# Nanobody design against a Mesorhizobium DUF982 protein

The target was a DUF982 domain-containing protein from a Mesorhizobium species.

Target sequence: MSELILPTPMRIKPHGSDTIRDVATLRDASEILIDWRQAKRGPFYQAAREKVEAALETQRGAAEAQEAFAALCSHAGVLVR

Starting nanobody, numbered sequentially along the chain: QVQLQESGGGLVQAGGSLRLSCAASGRTSSIYLMGWFRQAPGTEREFVAAIFWSDLKTYYADSVKGRFTISIDKAKNTVYLQMNSLKPEDTAVYYCAAFKRSYGFGLERYWGQGTQVTVSS

Predicted structure:
Amino acid sequence: MSELILPTPMRIKPHGSDTIRDVATLRDASEILIDWRQAKRGPFYQAAREKVEAALETQRGAAEAQEAFAALCSHAGVLVR
Amino acid sequence: QVQLQESGGGLVQAGGSLRLSCAASGRTSSIYLMGWFRQAPGTEREFVAAIFWSDLKTYYADSVKGRFTISIDKAKNTVYLQMNSLKPEDTAVYYCAAFKRSYGFGLERYWGQGTQVTVSS
């Protein structure tokens, strides 16, 4: 079971997109990180990637991974409220 | 709900050091990330350093790696930025930021008032 449910579901609207993506699992977050623009992969991206990957590997720490992912999305201006 | 108070800014010559402090007060129990940003006149506010509360993992902008160190005193809800080998290009207003878990979609961000750092050549 590689899929972990996030404590709080999220919605994001990627820049240049007319669609909102639902993020309910660590796999959903991982897929968004895979698609993250290379030129935008700064320290917030690094933190999110590391914590999401660690949580998927250990099957623990979904809350910490979500915190890092949410901080990234807020910093990038893509978090939908 | 969260108040951030920066201190420690000032005037220093290039090559010198400063230590900034930022104390968080109010409803602080769900803060999970604190950090520092800076803004020089005519530029965008830029990320400097951050520390996660739970695991103390740190992240830095490339321009400050090896010179700046972020640390935390959890008992005081205070984050510090030790700035060594300062350069004129480090001149900016430095802002403390706190990221707090919030009900629902999970993020509130708070800013301090800023503290001026001026590095003369």
């Amino acid at each position: 079971m590689s899929e972990l449910i996030l404590p709080t579901p999220m919605r994001i609207k990627p820049h240049g997109s007319d669609t909102i993506r639902d993020v309910a699992t660590l796999r959903d977050a991982s897929e968004i990180l895979i698609d993250w623009r290379q030129a935008k992969r700064g320290p917030f991206y690094q933190a999110a990637r590391e914590k999401v990957e660690a949580a998927l590997e250990t099957q623990r720490g979904a809350a910490e991974a979500q915190e890092a992912f949410a901080a990234l999305c807020s910093h990038a201006g893509v978090l939908v409220r | 709900q969260v108040q951030l108070q920066e201190s420690g800014g000032g005037l220093v010559q290039a090559g010198g050091s400063l230590r900034l402090s930022c104390a968080a007060s109010g409803r602080t129990s769900s803060i999970y990330l604190m950090g520092w940003f800076r803004q020089a006149p005519g530029t965008e506010r830029e990320f400097v350093a951050a520390i996660f509360w739970s695991d103390l993992k740190t992240y830095y902008a490339d321009s400050v790696k090896g010179r700046f160190t972020i640390s935390i005193d959890k008992a005081k809800n205070t984050v510090y930025l030790q700035m060594n080998s300062l350069k004129p290009e480090d001149t900016a207003v430095y802002y403390c930021a706190a990221f707090k878990r919030s009900y629902g979609f999970g993020l509130e961000r708070y800013w301090g008032q800023g503290t001026q750092v001026t590095v003369s050549s």

All structures and outcomes here were predicted by computer and assessed at the interface, not measured.

## The loops around target E67 and K51

Trial 1 made two CDR3 swaps, R101F and L107I, and scored below the starting design, which was kept. Binder R101 had formed a salt bridge with target E67, and binder L107 had rested against target A70 and S74. The variant could not be placed reliably on the target. Phenylalanine cannot pair with an acid as arginine does, and isoleucine branches closer to the backbone than leucine, so either swap could have been responsible.

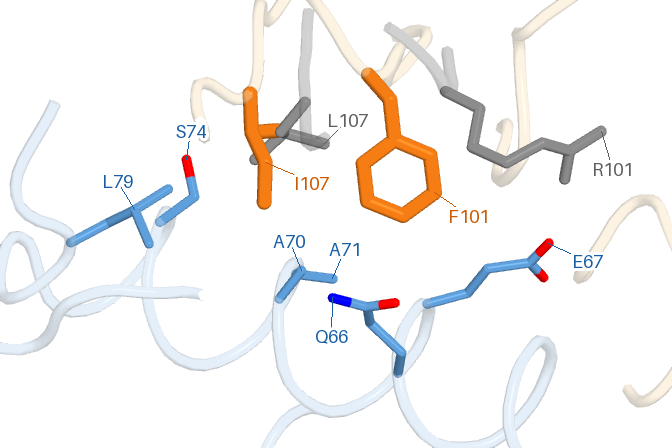
R101F and L107I near target E67, A70 and S74, with old side chains in gray, new ones in orange and target residues in blue. Only one of the repeated predictions is pictured each time, with dashes for its possible hydrogen bonds; a bond that most other predictions lack is treated as absent in the text.

Trial 2, Y32F in CDR1, scored far above the start and became the best design so far. Both rings lay against target E67. Binder R101 gained close contact with that glutamate, while binder F105 lost target P9. Removing the hydroxyl may have let the ring and its neighbors settle better in this pose, though the contacts hardly explained so large a gain.

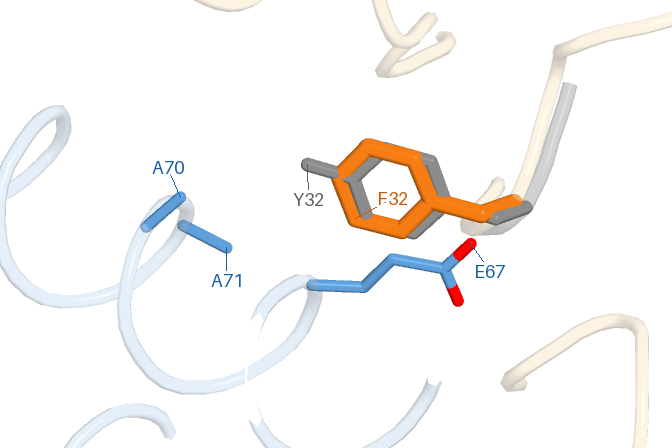
Y32F beside target E67, A70 and A71.

Trial 3 combined F52L in CDR2 with R109D in CDR3 and scored above the best design so far, so both were carried forward. Binder F52 had covered target A47, K51 and A68, whereas the smaller leucine only grazed K51. Binder R109 had brushed target S74 and H75, and the aspartate made no lasting contact.

The pose also shifted. Target F44 left the binder's framework residues F37 and F47 and met its CDR1 residues F32 and L33. Binder F32 also gained target A68, and binder F99 lost target A71. The benefit may have come from this reseating, but neither swap could be credited alone.

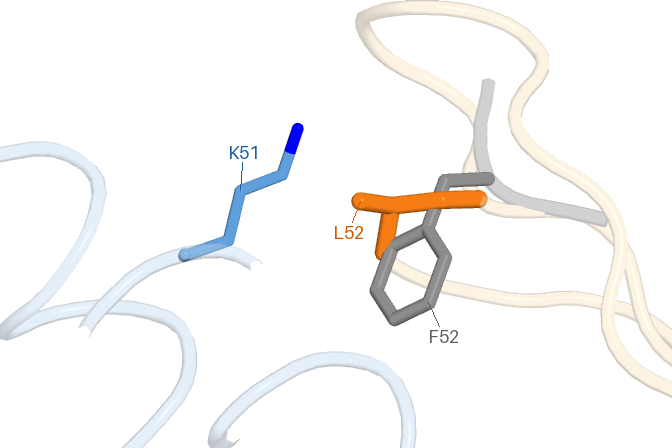
F52L near target K51, with the old binder laid onto the new pose.

## CDR3 along target F44, S74 and H75

In trial 4, L107P scored far below the best design so far. Binder L107 had nestled against target F44 and A71, with its backbone hydrogen-bonded to target S74. Proline kept no stable contact, and nearby, binder L33 slipped from target F44 to P43 while binder F105 lost target T8 and Q66. Proline's short ring, restricted backbone and missing amide hydrogen probably suited neither of leucine's roles.

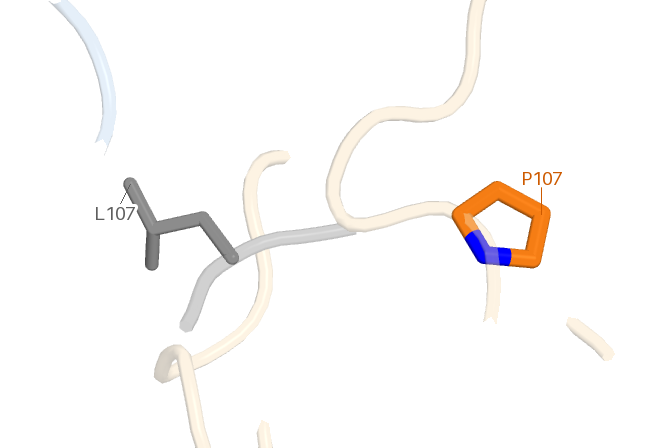
L107P, with the old binder laid onto the new pose and no target residue close enough to draw.

Trial 5 tried F99R, which fell far below the best design so far. Binder F99 had sat against the rings of target F44 and H75, and with arginine no dependable pose emerged. Putting a charge into this aromatic patch was the likely cost.

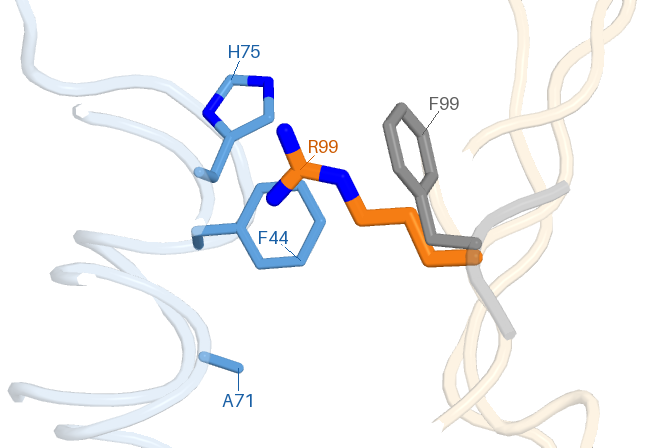
F99R near target F44, A71 and H75, with the variant laid onto the earlier design's pose.

Trial 6 paired F105Y with G106Q and scored about level with the best design so far, so the pair was not adopted. The ring at binder position 105 kept target Q66 and A70 and traded T8 for E67. Binder Q106 hydrogen-bonded to target S74, which glycine had only skimmed. An exposed hydrogen bond often adds little, because it replaces bonds to water.

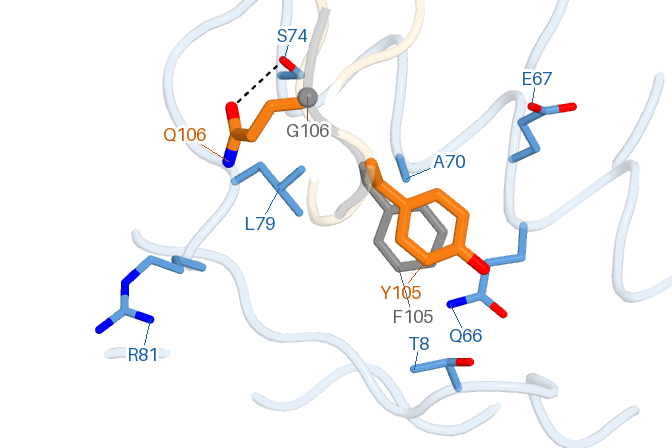
F105Y and G106Q among target T8, Q66, E67, A70 and S74.

Trial 7, G106R, left the score essentially unchanged and was set aside. In place of glycine's faint contact with target S74, the arginine lay against target R81. The added contact and the repulsion between positive charges may have canceled out.

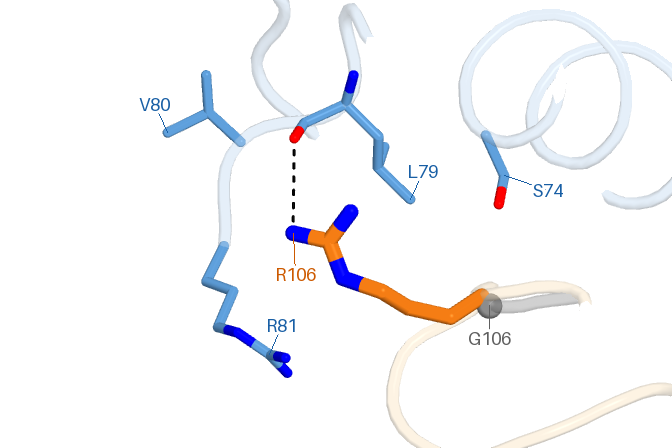
G106R near target S74, L79 and R81.

## CDR2 and CDR3, from target E50 to R81

Trial 8 brought together L52I, F99Y and G106K and scored far below the best design so far. Binder position 52 exchanged a glancing contact with target K51 for one with A47, and binder Y99 kept target F44 and H75. Binder K106 came near the like charge of target R81, and binder Y60 lost its backbone hydrogen bond to target Q46. Since arginine had been tolerated at 106, charge alone seemed a weak explanation. The lost bond or the new hydroxyl at 99 may have mattered, but the swaps were not separated.

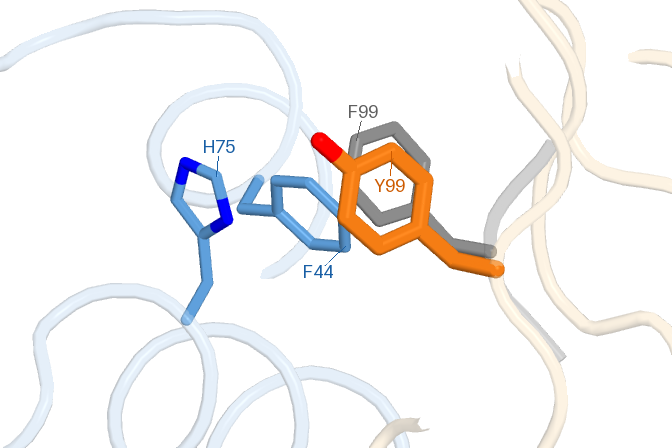
F99Y beside target F44 and H75.

With K57R and F105Y, trial 9 roughly matched the best design so far and did not replace it. Binder R57 preserved lysine's salt bridge to target E50 but not its close packing, which binder Y59 picked up. Binder Y105 held target Q66 and A70 and lost T8. Either positive side chain seemed able to serve at 57.

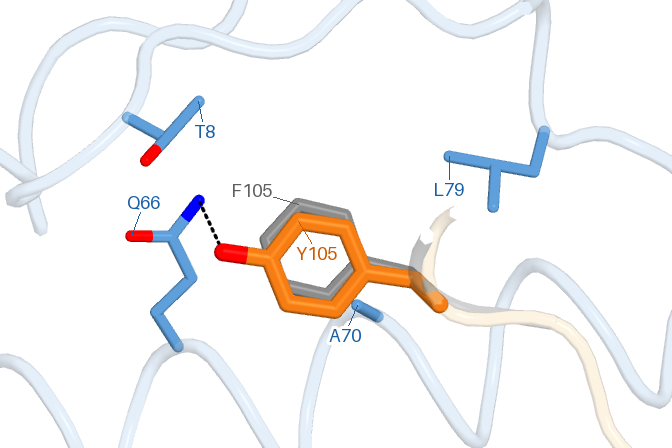
F105Y near target T8, Q66, A70 and L79.

Trial 10 tested F105Y alone, scored about the same as the best design so far, and was not kept. The ring again retained target Q66 and A70 without T8, and binder L33 gained target P43. This partly polar site apparently had room for a hydroxyl, which suggested that G106Q and K57R had also changed little alongside it.

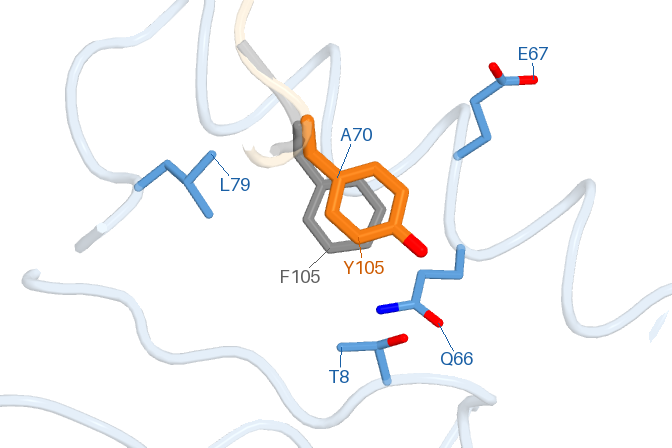
F105Y among target T8, Q66, E67, A70 and L79.

## The hydrophobic contacts around target F44, A47 and A70

Trial 11 introduced L33G, F99L and Y103I, and landed far below the best design so far. Binder L33 and F99 had both pressed against target F44, while binder Y103 had no consistent partner. The variant's placement was too uncertain to read new contacts. Shrinking two side chains around the same target ring was a plausible cause, although an effect of Y103I on loop shape could not be excluded.

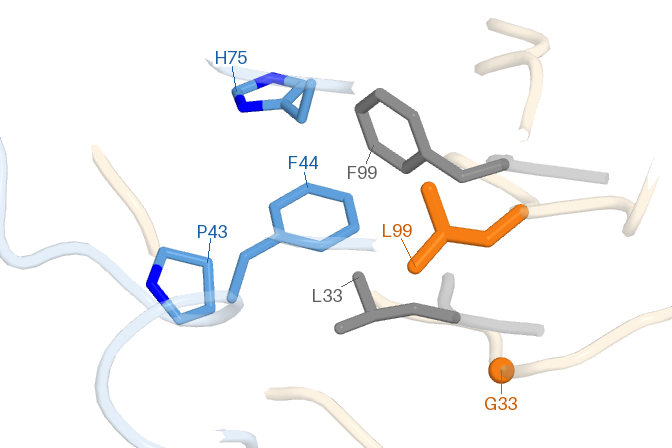
L33G and F99L around target P43, F44 and H75.

In trial 12, Y59N with F105A scored far below the best design so far. Binder Y59 had lain along target Q46 and A47 and hydrogen-bonded to E50, and binder F105 had covered target T8, Q66 and A70. No trustworthy arrangement was predicted afterward. Losing both rings probably removed support on both flanks of the interface, in unknown shares.

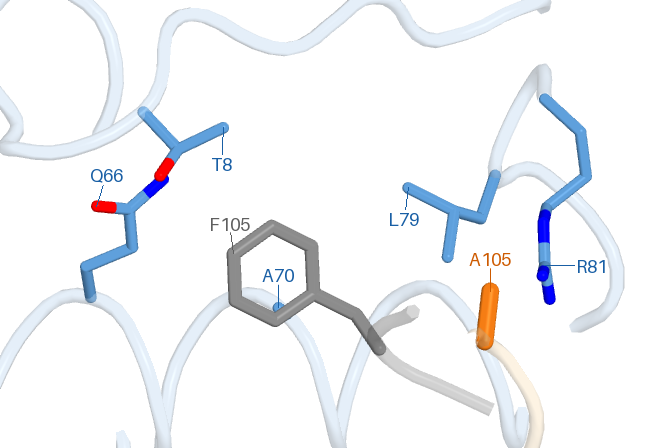
F105A near target T8, Q66 and A70, with the variant laid onto the earlier design's pose.

Trial 13 made the single swap L107F and came out far below the best design so far. The phenylalanine kept target A71 but lost F44 and the backbone bond to S74, which bonded to the backbone of binder F105 instead. Binder F32, L33 and R101 lost their packing against target A68, F44 and E67, respectively. Together with the proline result, this suggested that the site needed leucine's shape as well as its hydrophobicity.

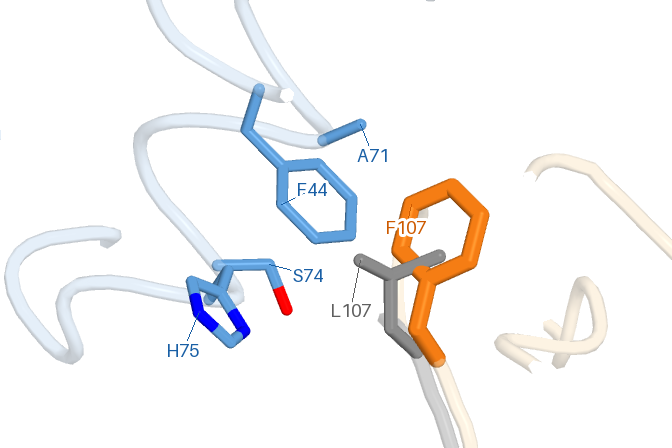
L107F among target F44, A71, S74 and H75.

## CDR1 and its neighboring loops on the target helices

Trial 14 applied F32Y and L52F, both returns to starting residues, and scored far below the best design so far. Binder Y32 kept target F44, E67 and A71 but lost A68. Binder F52 reached target P43 and A47, where leucine had only grazed K51. Binder Y59 gained target P43, and binder Y60 lost its backbone bond to target Q46. The larger residue at 52 may have displaced that stretch of the binder, though its effect was not isolated.

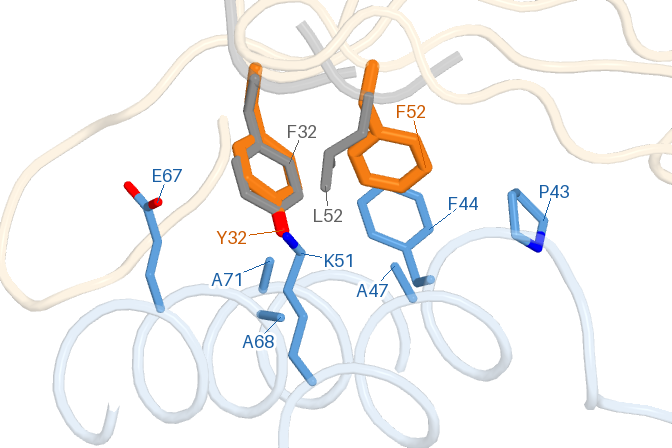
F32Y and L52F with target P43, F44, A47, K51, E67 and A68.

Trial 15 combined F32H, Y59W and L107T, and the result was far below the best design so far. Binder F32 and L107 had both met target F44 and A71, and binder Y59 had hydrogen-bonded to target E50. The prediction gave no reliable position for the variant. More polar residues in the hydrophobic center, a bulkier ring lacking tyrosine's hydroxyl, or both could have accounted for the drop.

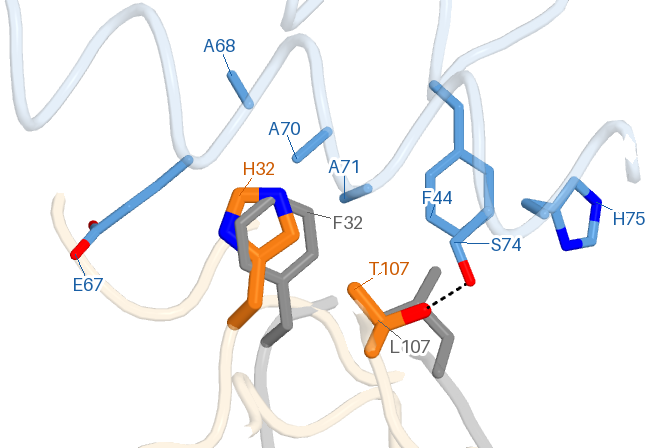
F32H and L107T near target F44, E67, A71 and S74.

Trial 16 joined F32Y, K57R and G106Q, scored above the best design so far, and replaced it. Binder Y32 again held target F44, E67 and A71 without A68. Binder R57 kept the salt bridge to target E50, and binder Q106 added a hydrogen bond to target S74. K57R and G106Q had each appeared in variants that made no difference, and the contacts did not explain why this combination gained. Tyrosine was evidently acceptable at 32 here, so phenylalanine's earlier advantage probably depended on the pose or the surrounding residues.

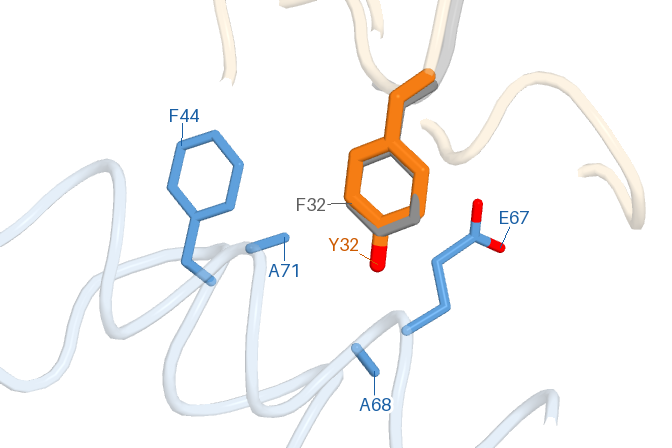
F32Y beside target F44, E67, A68 and A71.

## The whole interface

The design from trial 16 was the best overall, scoring far above the start with a confidently predicted interface. It carried F52L, K57R, G106Q and R109D, with position 32 back at tyrosine.

Final sequence: QVQLQESGGGLVQAGGSLRLSCAASGRTSSIYLMGWFRQAPGTEREFVAAILWSDLRTYYADSVKGRFTISIDKAKNTVYLQMNSLKPEDTAVYYCAAFKRSYGFQLEDYWGQGTQVTVSS

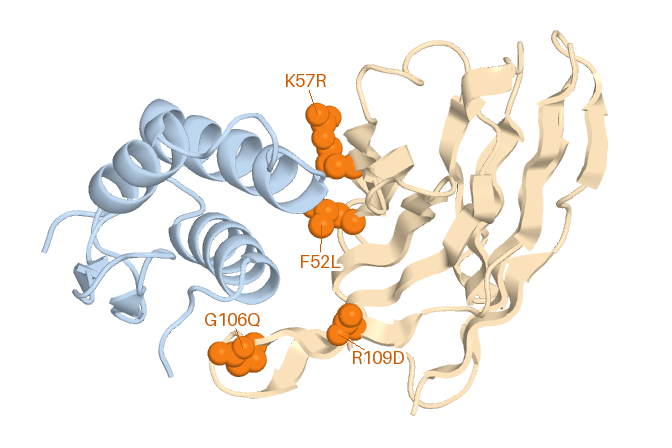
The final complex, with the target in pale blue, the binder in pale orange and the side chains that differ from the start as orange spheres.

The predictions favored a hydrophobic cluster around target F44, extending to A71 and H75. The binder supplied it with leucines at 33 and 107, phenylalanine at 99, and phenylalanine or tyrosine at 32, depending on context. Single swaps gave the clearest evidence for F99 and L107. On the flanks, binder Y59 lay along the target helix from P43 to E50, and either phenylalanine or tyrosine at binder 105 covered target Q66 and A70.

Around this center, the favored design paired binder D55, R57 and R101 with the opposite charges of target K51, E50 and E67. It kept backbone hydrogen bonds from binder Y60 to target Q46 and from binder L107 to target S74. Binder position 106 accepted glycine, glutamine or arginine, while L52 and D109 were favored as a pair despite little direct contact.

The predictions argued against arginine at binder 99 and against proline or phenylalanine at 107. With less certainty about individual swaps, they also disfavored combinations that shrank the cluster around target F44, made it much more polar, or removed both flanking rings.